The target is a tail completion and sheath stabilizer protein from an uncultured Caudovirales phage: MAARTLTLNQVVSQIKAIAEAHQQINTVYYGDFDEFLGESADNVYPAMYFDSTNANISTRTLTLNFSLFFFDRMLPEKINETEAVSDQLSIAQDIIAQLLFQEFEFEMSENVALTFITEDTPDNLIAVKADISLELPFTSDRCQVPTSYQYPS

The starting design is a 93-residue minibinder: SILESLRRLLEALQNGEDIRPVAKELIERIREYISSIKDDAAKKLFNQFLNFIEELLEDVDEGKLNRKYRKYYIIVIKMMIAVLEKLERRRSQ

The predicted pose of the binder on its target:
């Protein structure tokens, strides 16, 4: 029985690879937001930061939830918020299209929540935040149960 | 308004209804609105909306609106609605 279920790390790697391939995204970072910001002098914008928020297991489905942040840095004087939002929205659409149309073992849910972060950010960042859900098949009969206990079921 | 037309388009897509009448009306509304826009960033944004709706209509006319494309268009229309709701909230403040 071949293992077809992706681990969280494999899904993260796939999202990261998609974002790194986008020519307008200069920095891709997964993980701790404070660590992303701590490297902010070295970050080149636009950037995509993302993190897993939670996971949900039902009888037949593993749902992995992510927050994707599409950041740009505003100039010291805010020149045009609409242009920055438009640019980051376009990048977000491109990434979402790749997640939907490339052949993955997960299926992206149409329930995407958008948040615009345009004020009171560290380092004068502007962001489009997309909360997405990736659904994977989940089955208990996988042959990859890491246990030394042999239960006679 | 453009926002109301977007909401009707979203509902039609989600319900599997014929989207052509709403999409054509929306295209006309956006084109008319663009002609009055002076800010280049706003014009760029609404041209992006226009191109997207024109692409949707073309895909419908060519019989290419399968399940993956419908999901994509639903997500992007939700993005457009979110942007317009933000812009309207800002103007009312």
């Amino acid at each position: 029985m071949a293992a077809r279920t992706l681990t969280l790390n494999q899904v993260v790697s796939q999202i990261k690879a998609i974002a790194e391939a986008h020519q307008q995204i200069n920095t891709v970072y997964y993980g701790d937001f404070d660590e992303f910001l701590g490297e902010s002098a070295d970050n080149v914008y636009p950037a995509m930061y993302f993190d897993s928020t939670n996971a949900n297991i039902s009888t037949r489905t593993l749902t992995l939830n992510f927050s994707l942040f599409f950041f740009d840095r505003m100039l010291p004087e805010k020149i045009n918020e609409t242009e920055a939002v438009s640019d980051q929205l376009s990048i977000a659409q491109d990434i979402i299209a790749q997640l939907l149309f490339q052949e993955f073992e997960f299926e992206m849910s149409e329930n995407v929540a958008l948040t615009f972060i345009t004020e009171d950010t560290p380092d004068n960042l502007i962001a489009v935040k997309a909360d997405i859900s990736l659904e994977l098949p989940f089955t208990s009969d996988r042959c990859q149960v890491p246990t030394s206990y042999q239960y006679p079921s | 308004s453009i926002l109301e037309s977007l909401r009707r388009l979203l509902e039609a897509l989600q319900n599997g209804e014929d989207i052509r009448p709403v999409a054509k009306e929306l295209i006309e509304r956006i084109r008319e609105y663009i002609s009055s826009i002076k800010d280049d960033a706003a014009k760029k944004l609404f041209n992006q909306f226009l191109n997207f709706i024109e692409e949707l209509l073309e895909d419908v006319d060519e019989g290419k609106l399968n399940r993956k494309y419908r999901k994509y268009y639903i997500i992007v229309i939700k993005m457009m609605i979110a942007v317009l709701e933000k812009l309207e909230r800002r103007r009312s403040q």

The site spans the target's helical stretch from Glu81 to Phe101 and the loop and strand that follow. The binder's fourth helix lies along it, with the third alongside. Every structure and binding effect here is predicted and may be mistaken. Each round changes the template, the best binder so far.

## Round 1

What comes of leucine in place of Ala41, phenylalanine in place of Lys68 and isoleucine in place of Lys78?

Prediction: The variant scores far below the template, with no reliable placement. Ala41 sat against target Thr82 and Glu83, Lys68 touched target Phe101, and Lys78 hydrogen-bonded to the target's Glu110 backbone. Crowding or the loss of that bond could be responsible.

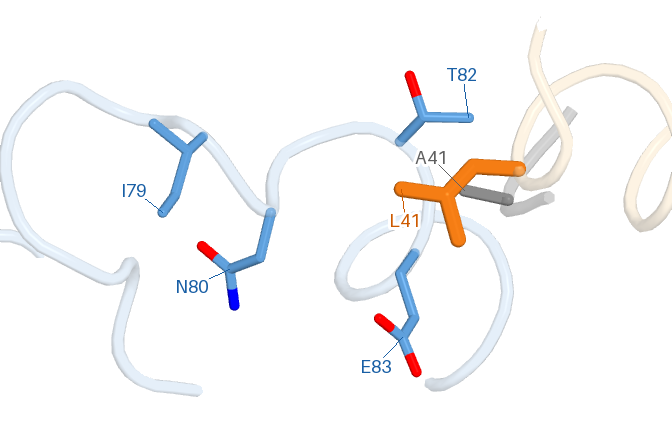
Leucine in place of Ala41 near target Thr82 and Glu83, with the old side chain gray, the new orange and target residues blue. In every panel, a dashed line is a polar contact in that particular model; the text counts only contacts that most of the models share.

## Round 2

How does valine in place of Ala42 fare?

Prediction: It scores about level with the template, which stays. Either side chain only grazes target Thr82, so the added bulk probably has little to grip.

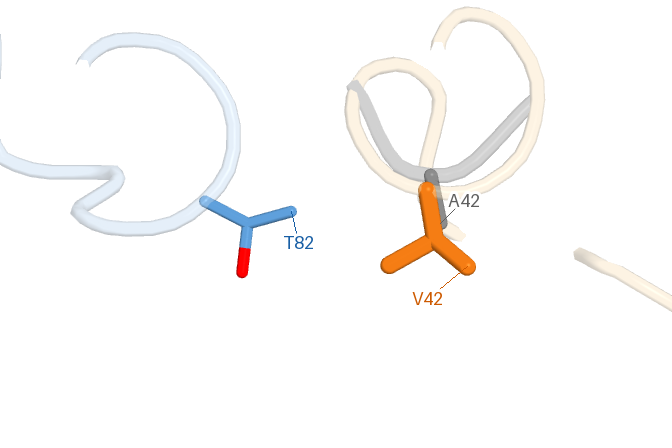
Valine in place of Ala42, beside target Thr82.

## Round 3

What about glutamine in place of Leu45?

Prediction: This scores above the template and replaces it. Leucine rested on target Ser86, while glutamine brushes Thr82, Ser86 and Leu89. A polar side chain may suit this partly polar patch, and binder Lys86 also gains a salt bridge to target Glu81.

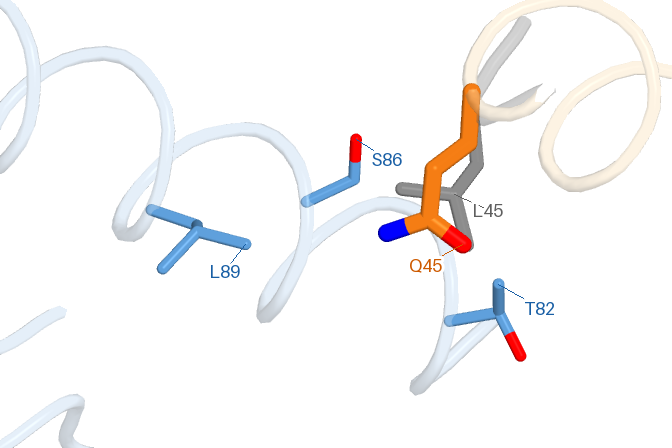
Glutamine in place of Leu45, with target Thr82, Ser86 and Leu89.

## Round 4

What follows from glutamate in place of Asp39, phenylalanine in place of Lys71, glycine in place of Lys78 and proline in place of Arg90?

Prediction: The design scores far below the template and has no dependable pose. The changes remove Lys71's salt bridge to target Glu107 and the side chains of Lys78 and Arg90, which also made polar contacts. Glycine and proline may weaken the fourth helix too.

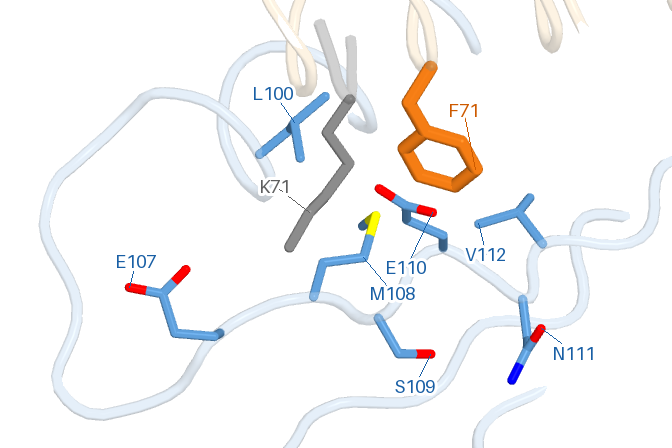
Phenylalanine in place of Lys71, near target Leu100, Glu107, Met108 and Glu110.

## Round 5

Where do histidine in place of Asp39, phenylalanine in place of Gln48, glutamine in place of Ala82 and arginine in place of Lys86 lead?

Prediction: Together they score below the template. Phe48 reaches target Gln93, Arg86 keeps lysine's contacts, and Gln82 trades packing on target Phe116 for hydrogen bonds to the Val112 and Leu114 backbone. Binder Met79 leaves target Leu89 for Ile96, so the packing may have shifted unfavorably.

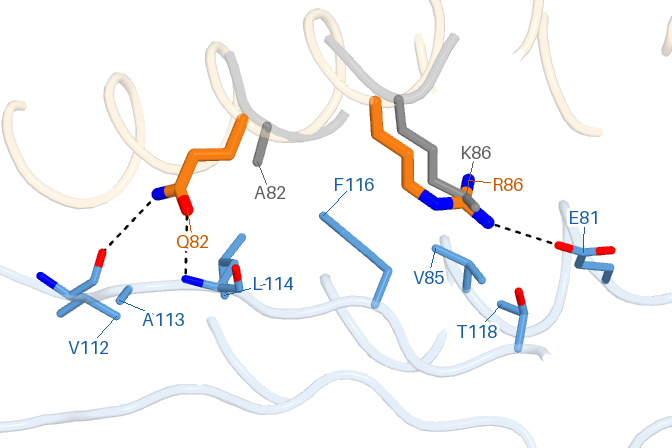
Arginine in place of Lys86 and glutamine in place of Ala82, with target Glu81, Val112, Leu114 and Phe116.

## Round 6

What happens with phenylalanine in place of Lys86 and lysine in place of Arg90?

Prediction: The pair scores above the template and is carried forward. Phe86 gives up a salt bridge to target Glu81 but covers Val85, Phe116 and Thr118, a plausible seat for a ring. Lys90 keeps arginine's bridge to target Glu81 and adds Glu119 and a hydrogen bond to Thr118. Either change may help.

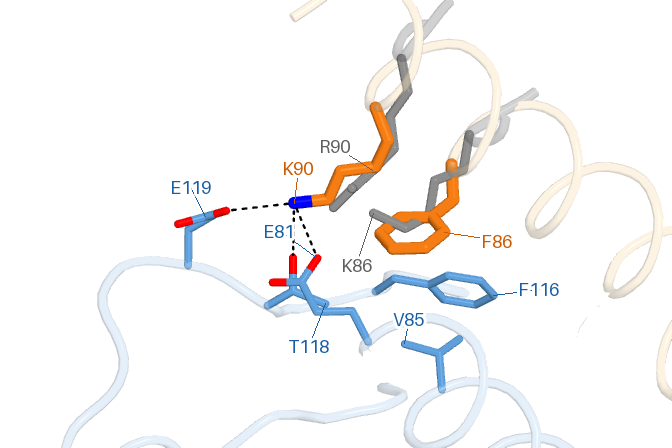
Phenylalanine in place of Lys86 and lysine in place of Arg90, with target Glu81, Val85, Phe116, Thr118 and Glu119.

## Round 7

How about arginine in place of Lys44, asparagine in place of Phe52, glutamate in place of Val83 and leucine in place of Lys90?

Prediction: The set scores above the template and takes over. From positions that lacked steady contact, Arg44 pairs with target Glu83 and Asn52 hydrogen-bonds to target Gln93. Where valine touched target Phe116, binder Glu83 hydrogen-bonds to target Ser86 and lies against Leu89. These gains may outweigh the salt bridges lost at position 90, where leucine simply rests on target Glu81.

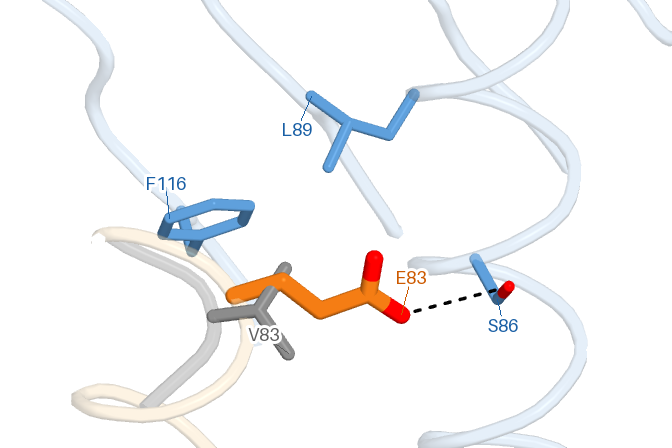
Glutamate in place of Val83, with target Ser86, Leu89 and Phe116.

## Round 8

What does glutamate in place of Asn47 do?

Prediction: It scores much like the template and is not kept. Neither residue holds a steady contact with the target.

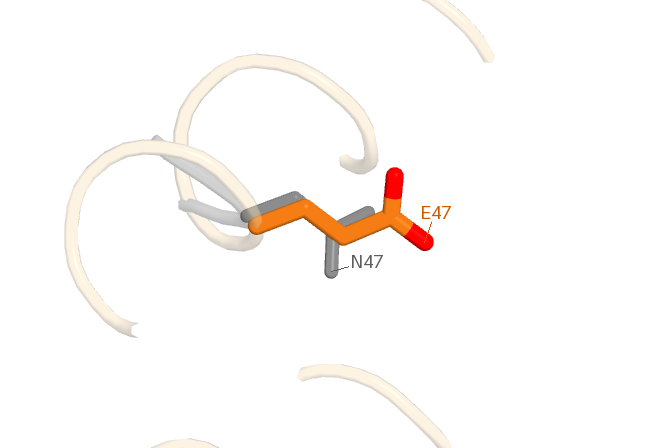
Glutamate in place of Asn47, with no target residue near enough to draw.

## Round 9

What results from leucine in place of Gln45 and phenylalanine in place of Tyr72?

Prediction: This version scores below the template. Leu45 only grazes target Ser86, where glutamine packed. Phe72 keeps tyrosine's packing but lacks the hydroxyl that bonded to target Gln93, and binder Asn52 loses its bond there too. Round 3 makes leucine a suspect, without isolating it here.

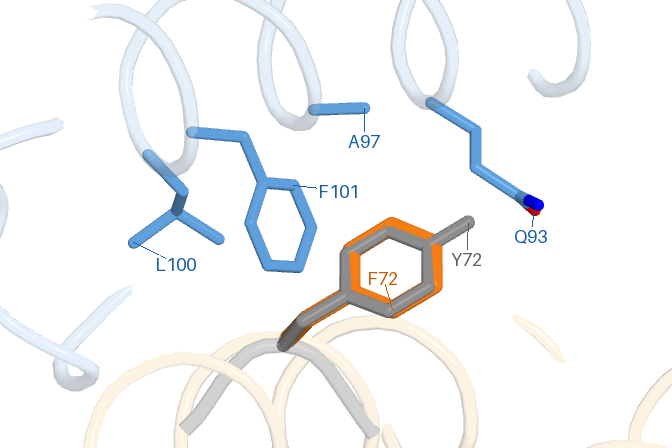
Phenylalanine in place of Tyr72, with target Gln93, Ala97, Leu100 and Phe101.

## Round 10

How does glutamate in place of Asp39 do alone?

Prediction: The two designs score about equally, so the template stands. Neither acid steadily touches the target, which suggests that Round 4's loss came from its other changes.

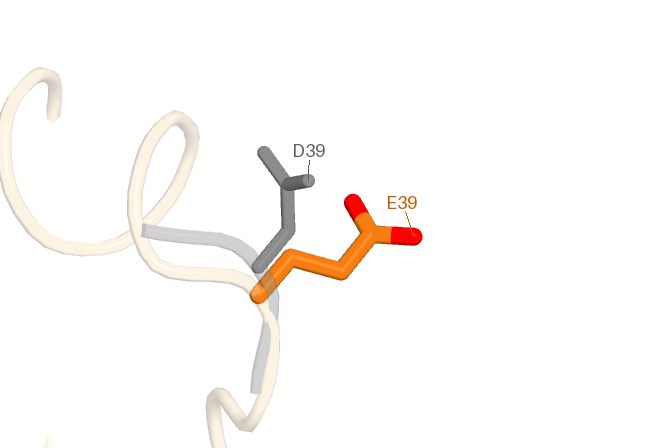
Glutamate in place of Asp39, with no target residue within drawing range.

## Round 11

What do isoleucine in place of Arg44, tyrosine in place of Ala82 and leucine in place of Phe86 bring?

Prediction: They score far below the template. Ile44 cannot form arginine's salt bridge, and Leu86 holds target Val85 and Phe116 but loses Glu81 and Thr118. Tyr82 reaches target Leu114 and Thr115 and bonds to the Phe116 backbone, yet may be too bulky for alanine's space.

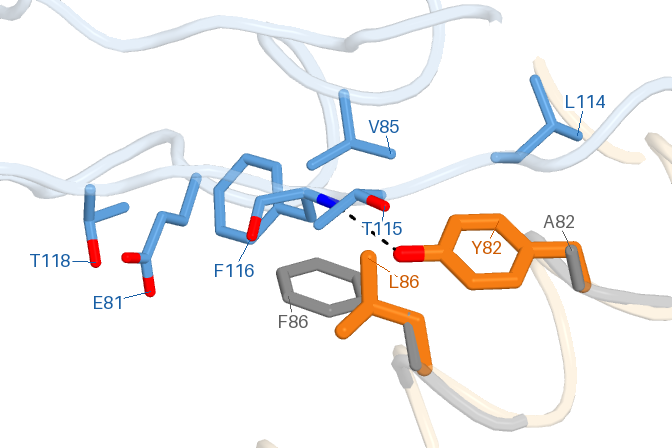
Leucine in place of Phe86 and tyrosine in place of Ala82, with target Val85, Leu114, Thr115 and Phe116.

## Round 12

What about alanine in place of Leu6, threonine in place of Asn66 and phenylalanine in place of Tyr72?

Prediction: Scoring above the template, this becomes the new one. Positions 6 and 66 make no steady target contact before or after. Phe72 lets go of target Gln93 but stays on Ala97, Leu100 and Phe101, so the hydroxyl appears dispensable. Binder Arg44 switches to target Asp87, and binder Asp39 settles against target Thr82 and Glu83. The contacts leave the gain's cause unclear.

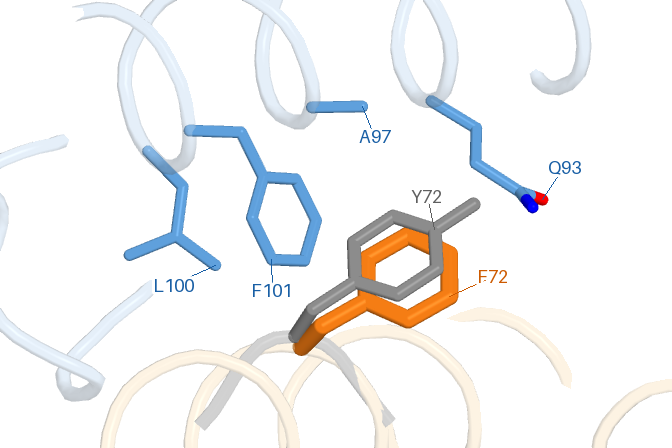
Phenylalanine in place of Tyr72, beside target Gln93, Ala97, Leu100 and Phe101.

## Round 13

What comes of tyrosine in place of Lys78, glutamine in place of Met79 and methionine in place of Phe86?

Prediction: The result scores far below the template, and its placement is uncertain. Met79 lay among target Leu89, Ala92, Gln93 and Leu114, a mostly greasy pocket that may suit an amide poorly. Lys78's amine and Phe86's ring go too, so blame cannot be assigned.

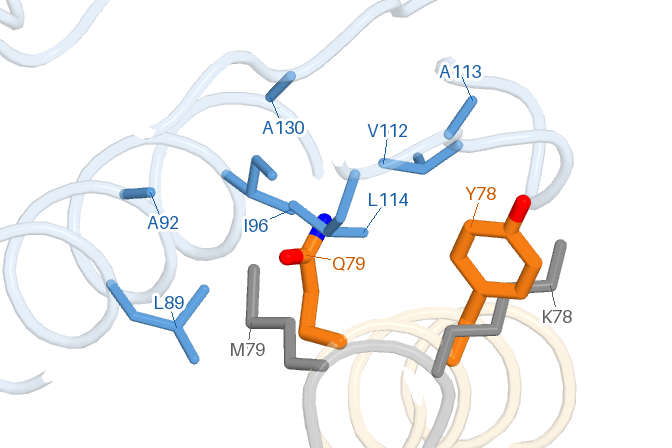
Glutamine in place of Met79 and tyrosine in place of Lys78, laid onto the template's pose near target Leu89, Ala92, Val112 and Leu114.

## Round 14

How does alanine in place of Lys68 fare?

Prediction: It scores on a par with the template, and lysine stays. Alanine still touches target Phe101, so lysine's length and charge seem to add little.

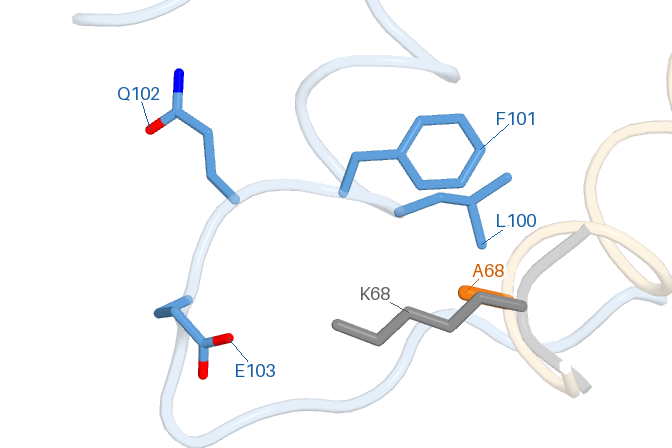
Alanine in place of Lys68, near target Leu100 and Phe101.

## Round 15

What happens with alanine in place of Val76 and glutamine in place of Phe86?

Prediction: The pair scores far below the template, without a trustworthy pose. Val76 leaned on target Gln93, and Phe86 covered target Val85 and Phe116. Both changes remove nonpolar surface, which probably loosens the fourth helix's hold.

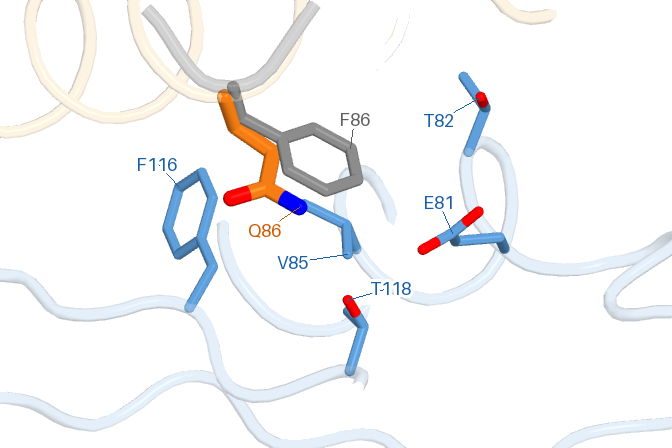
Glutamine in place of Phe86, laid onto the template's pose near target Val85, Phe116 and Thr118.

## Round 16

Where do leucine in place of Gln45, leucine in place of Phe72, glutamine in place of Lys78 and alanine in place of Glu83 lead?

Prediction: This combination scores far below the template. Leu72 and Gln78 keep their predecessors' partners, and Leu45 touches target Ser86 instead of Ser90. Ala83 loses the hydrogen bond to target Ser86 and hardly reaches Leu89 or Phe116. That is the clearest loss, though perhaps not the only cause.

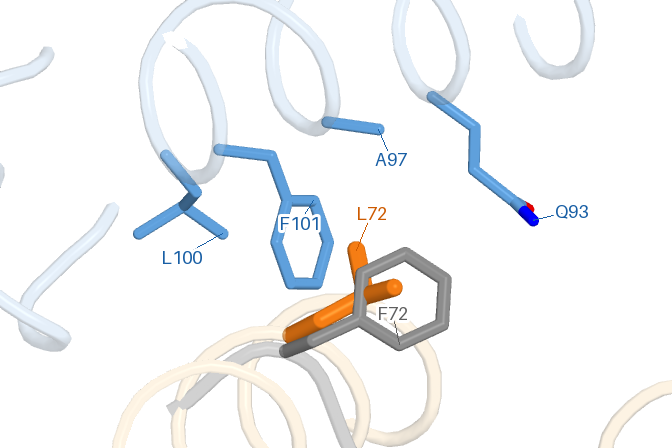
Leucine in place of Phe72, with target Ala97, Leu100 and Phe101.

## Round 17

What does leucine in place of Lys71 do?

Prediction: Leucine scores below the template. It lies against target Leu100 and Met108 through Glu110, but forfeits the salt bridge to Glu107 and the hydrogen bond to the Met108 backbone. This acidic loop apparently prefers lysine's charged tip.

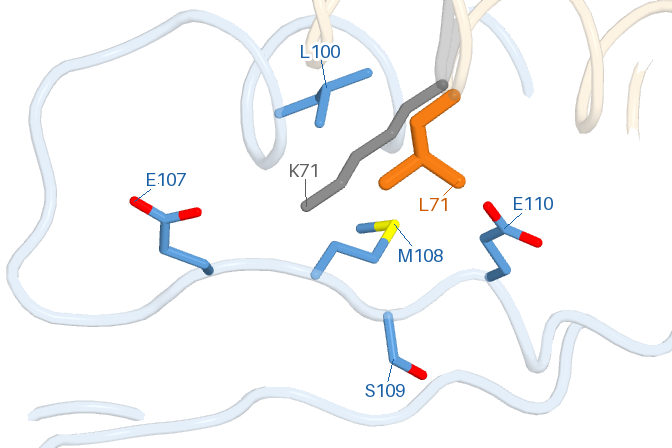
Leucine in place of Lys71, with target Leu100, Glu107, Met108 and Glu110.

## Round 18

What follows from glycine in place of Ala41, tyrosine in place of Arg44, aspartate in place of Asn52 and threonine in place of Ile75?

Prediction: The variant scores far below the template and finds no convincing pose. Ile75 fitted against target Ile96, Glu110 and Val112, where threonine would be smaller and more polar. Losing Arg44's bridge to target Asp87, or helix stability through glycine, could also contribute.

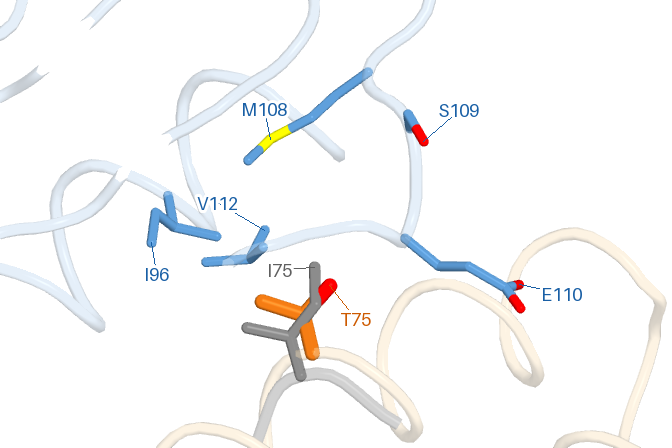
Threonine in place of Ile75, laid onto the template's pose near target Ile96, Glu110 and Val112.

## The design and its target

The best design comes from Round 12 and scores far above the start, with a confidently predicted interface: SILESARRLLEALQNGEDIRPVAKELIERIREYISSIKDDAAKRQFNQFLNNIEELLEDVDEGKLTRKYRKFYIIVIKMMIAELEFLERLRSQ

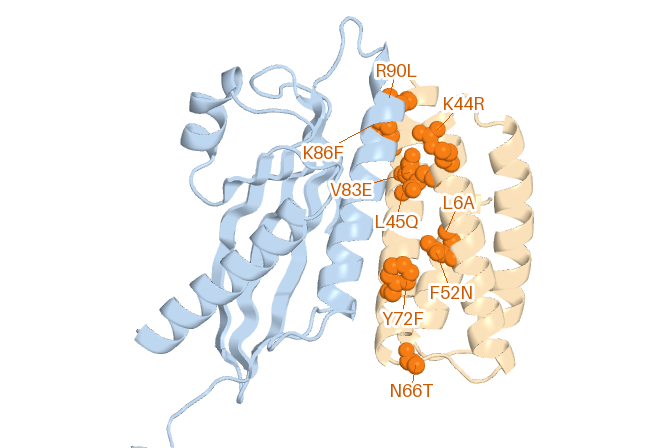
The final complex, with the target pale blue, the binder pale orange and side chains that differ from the start as orange spheres.

The predictions favor a nonpolar stripe along the binder's fourth helix: an aromatic ring at 72 against target Leu100 and Phe101, Ile75 against Ile96 and Val112, Met79 between Leu89 and Leu114, a small Ala82, and Phe86 over Val85 and Phe116.

Around that stripe, they favor polar side chains: Lys71 for target Glu107, Lys78 for the Glu110 backbone, Arg44 for Asp87, Gln45 near Ser90, and binder Glu83 for Ser86. Single changes support Gln45 and Lys71, while the rest are inferred from contacts and grouped changes. Binder positions 39, 42, 47 and 68 tolerate the single changes tried.

The predictions argue against leucine at 45 or 71 and, less directly, against enlarging Ala82, removing the ring at 86, shrinking the stripe or making it polar, and putting glycine or proline in the contacting helices.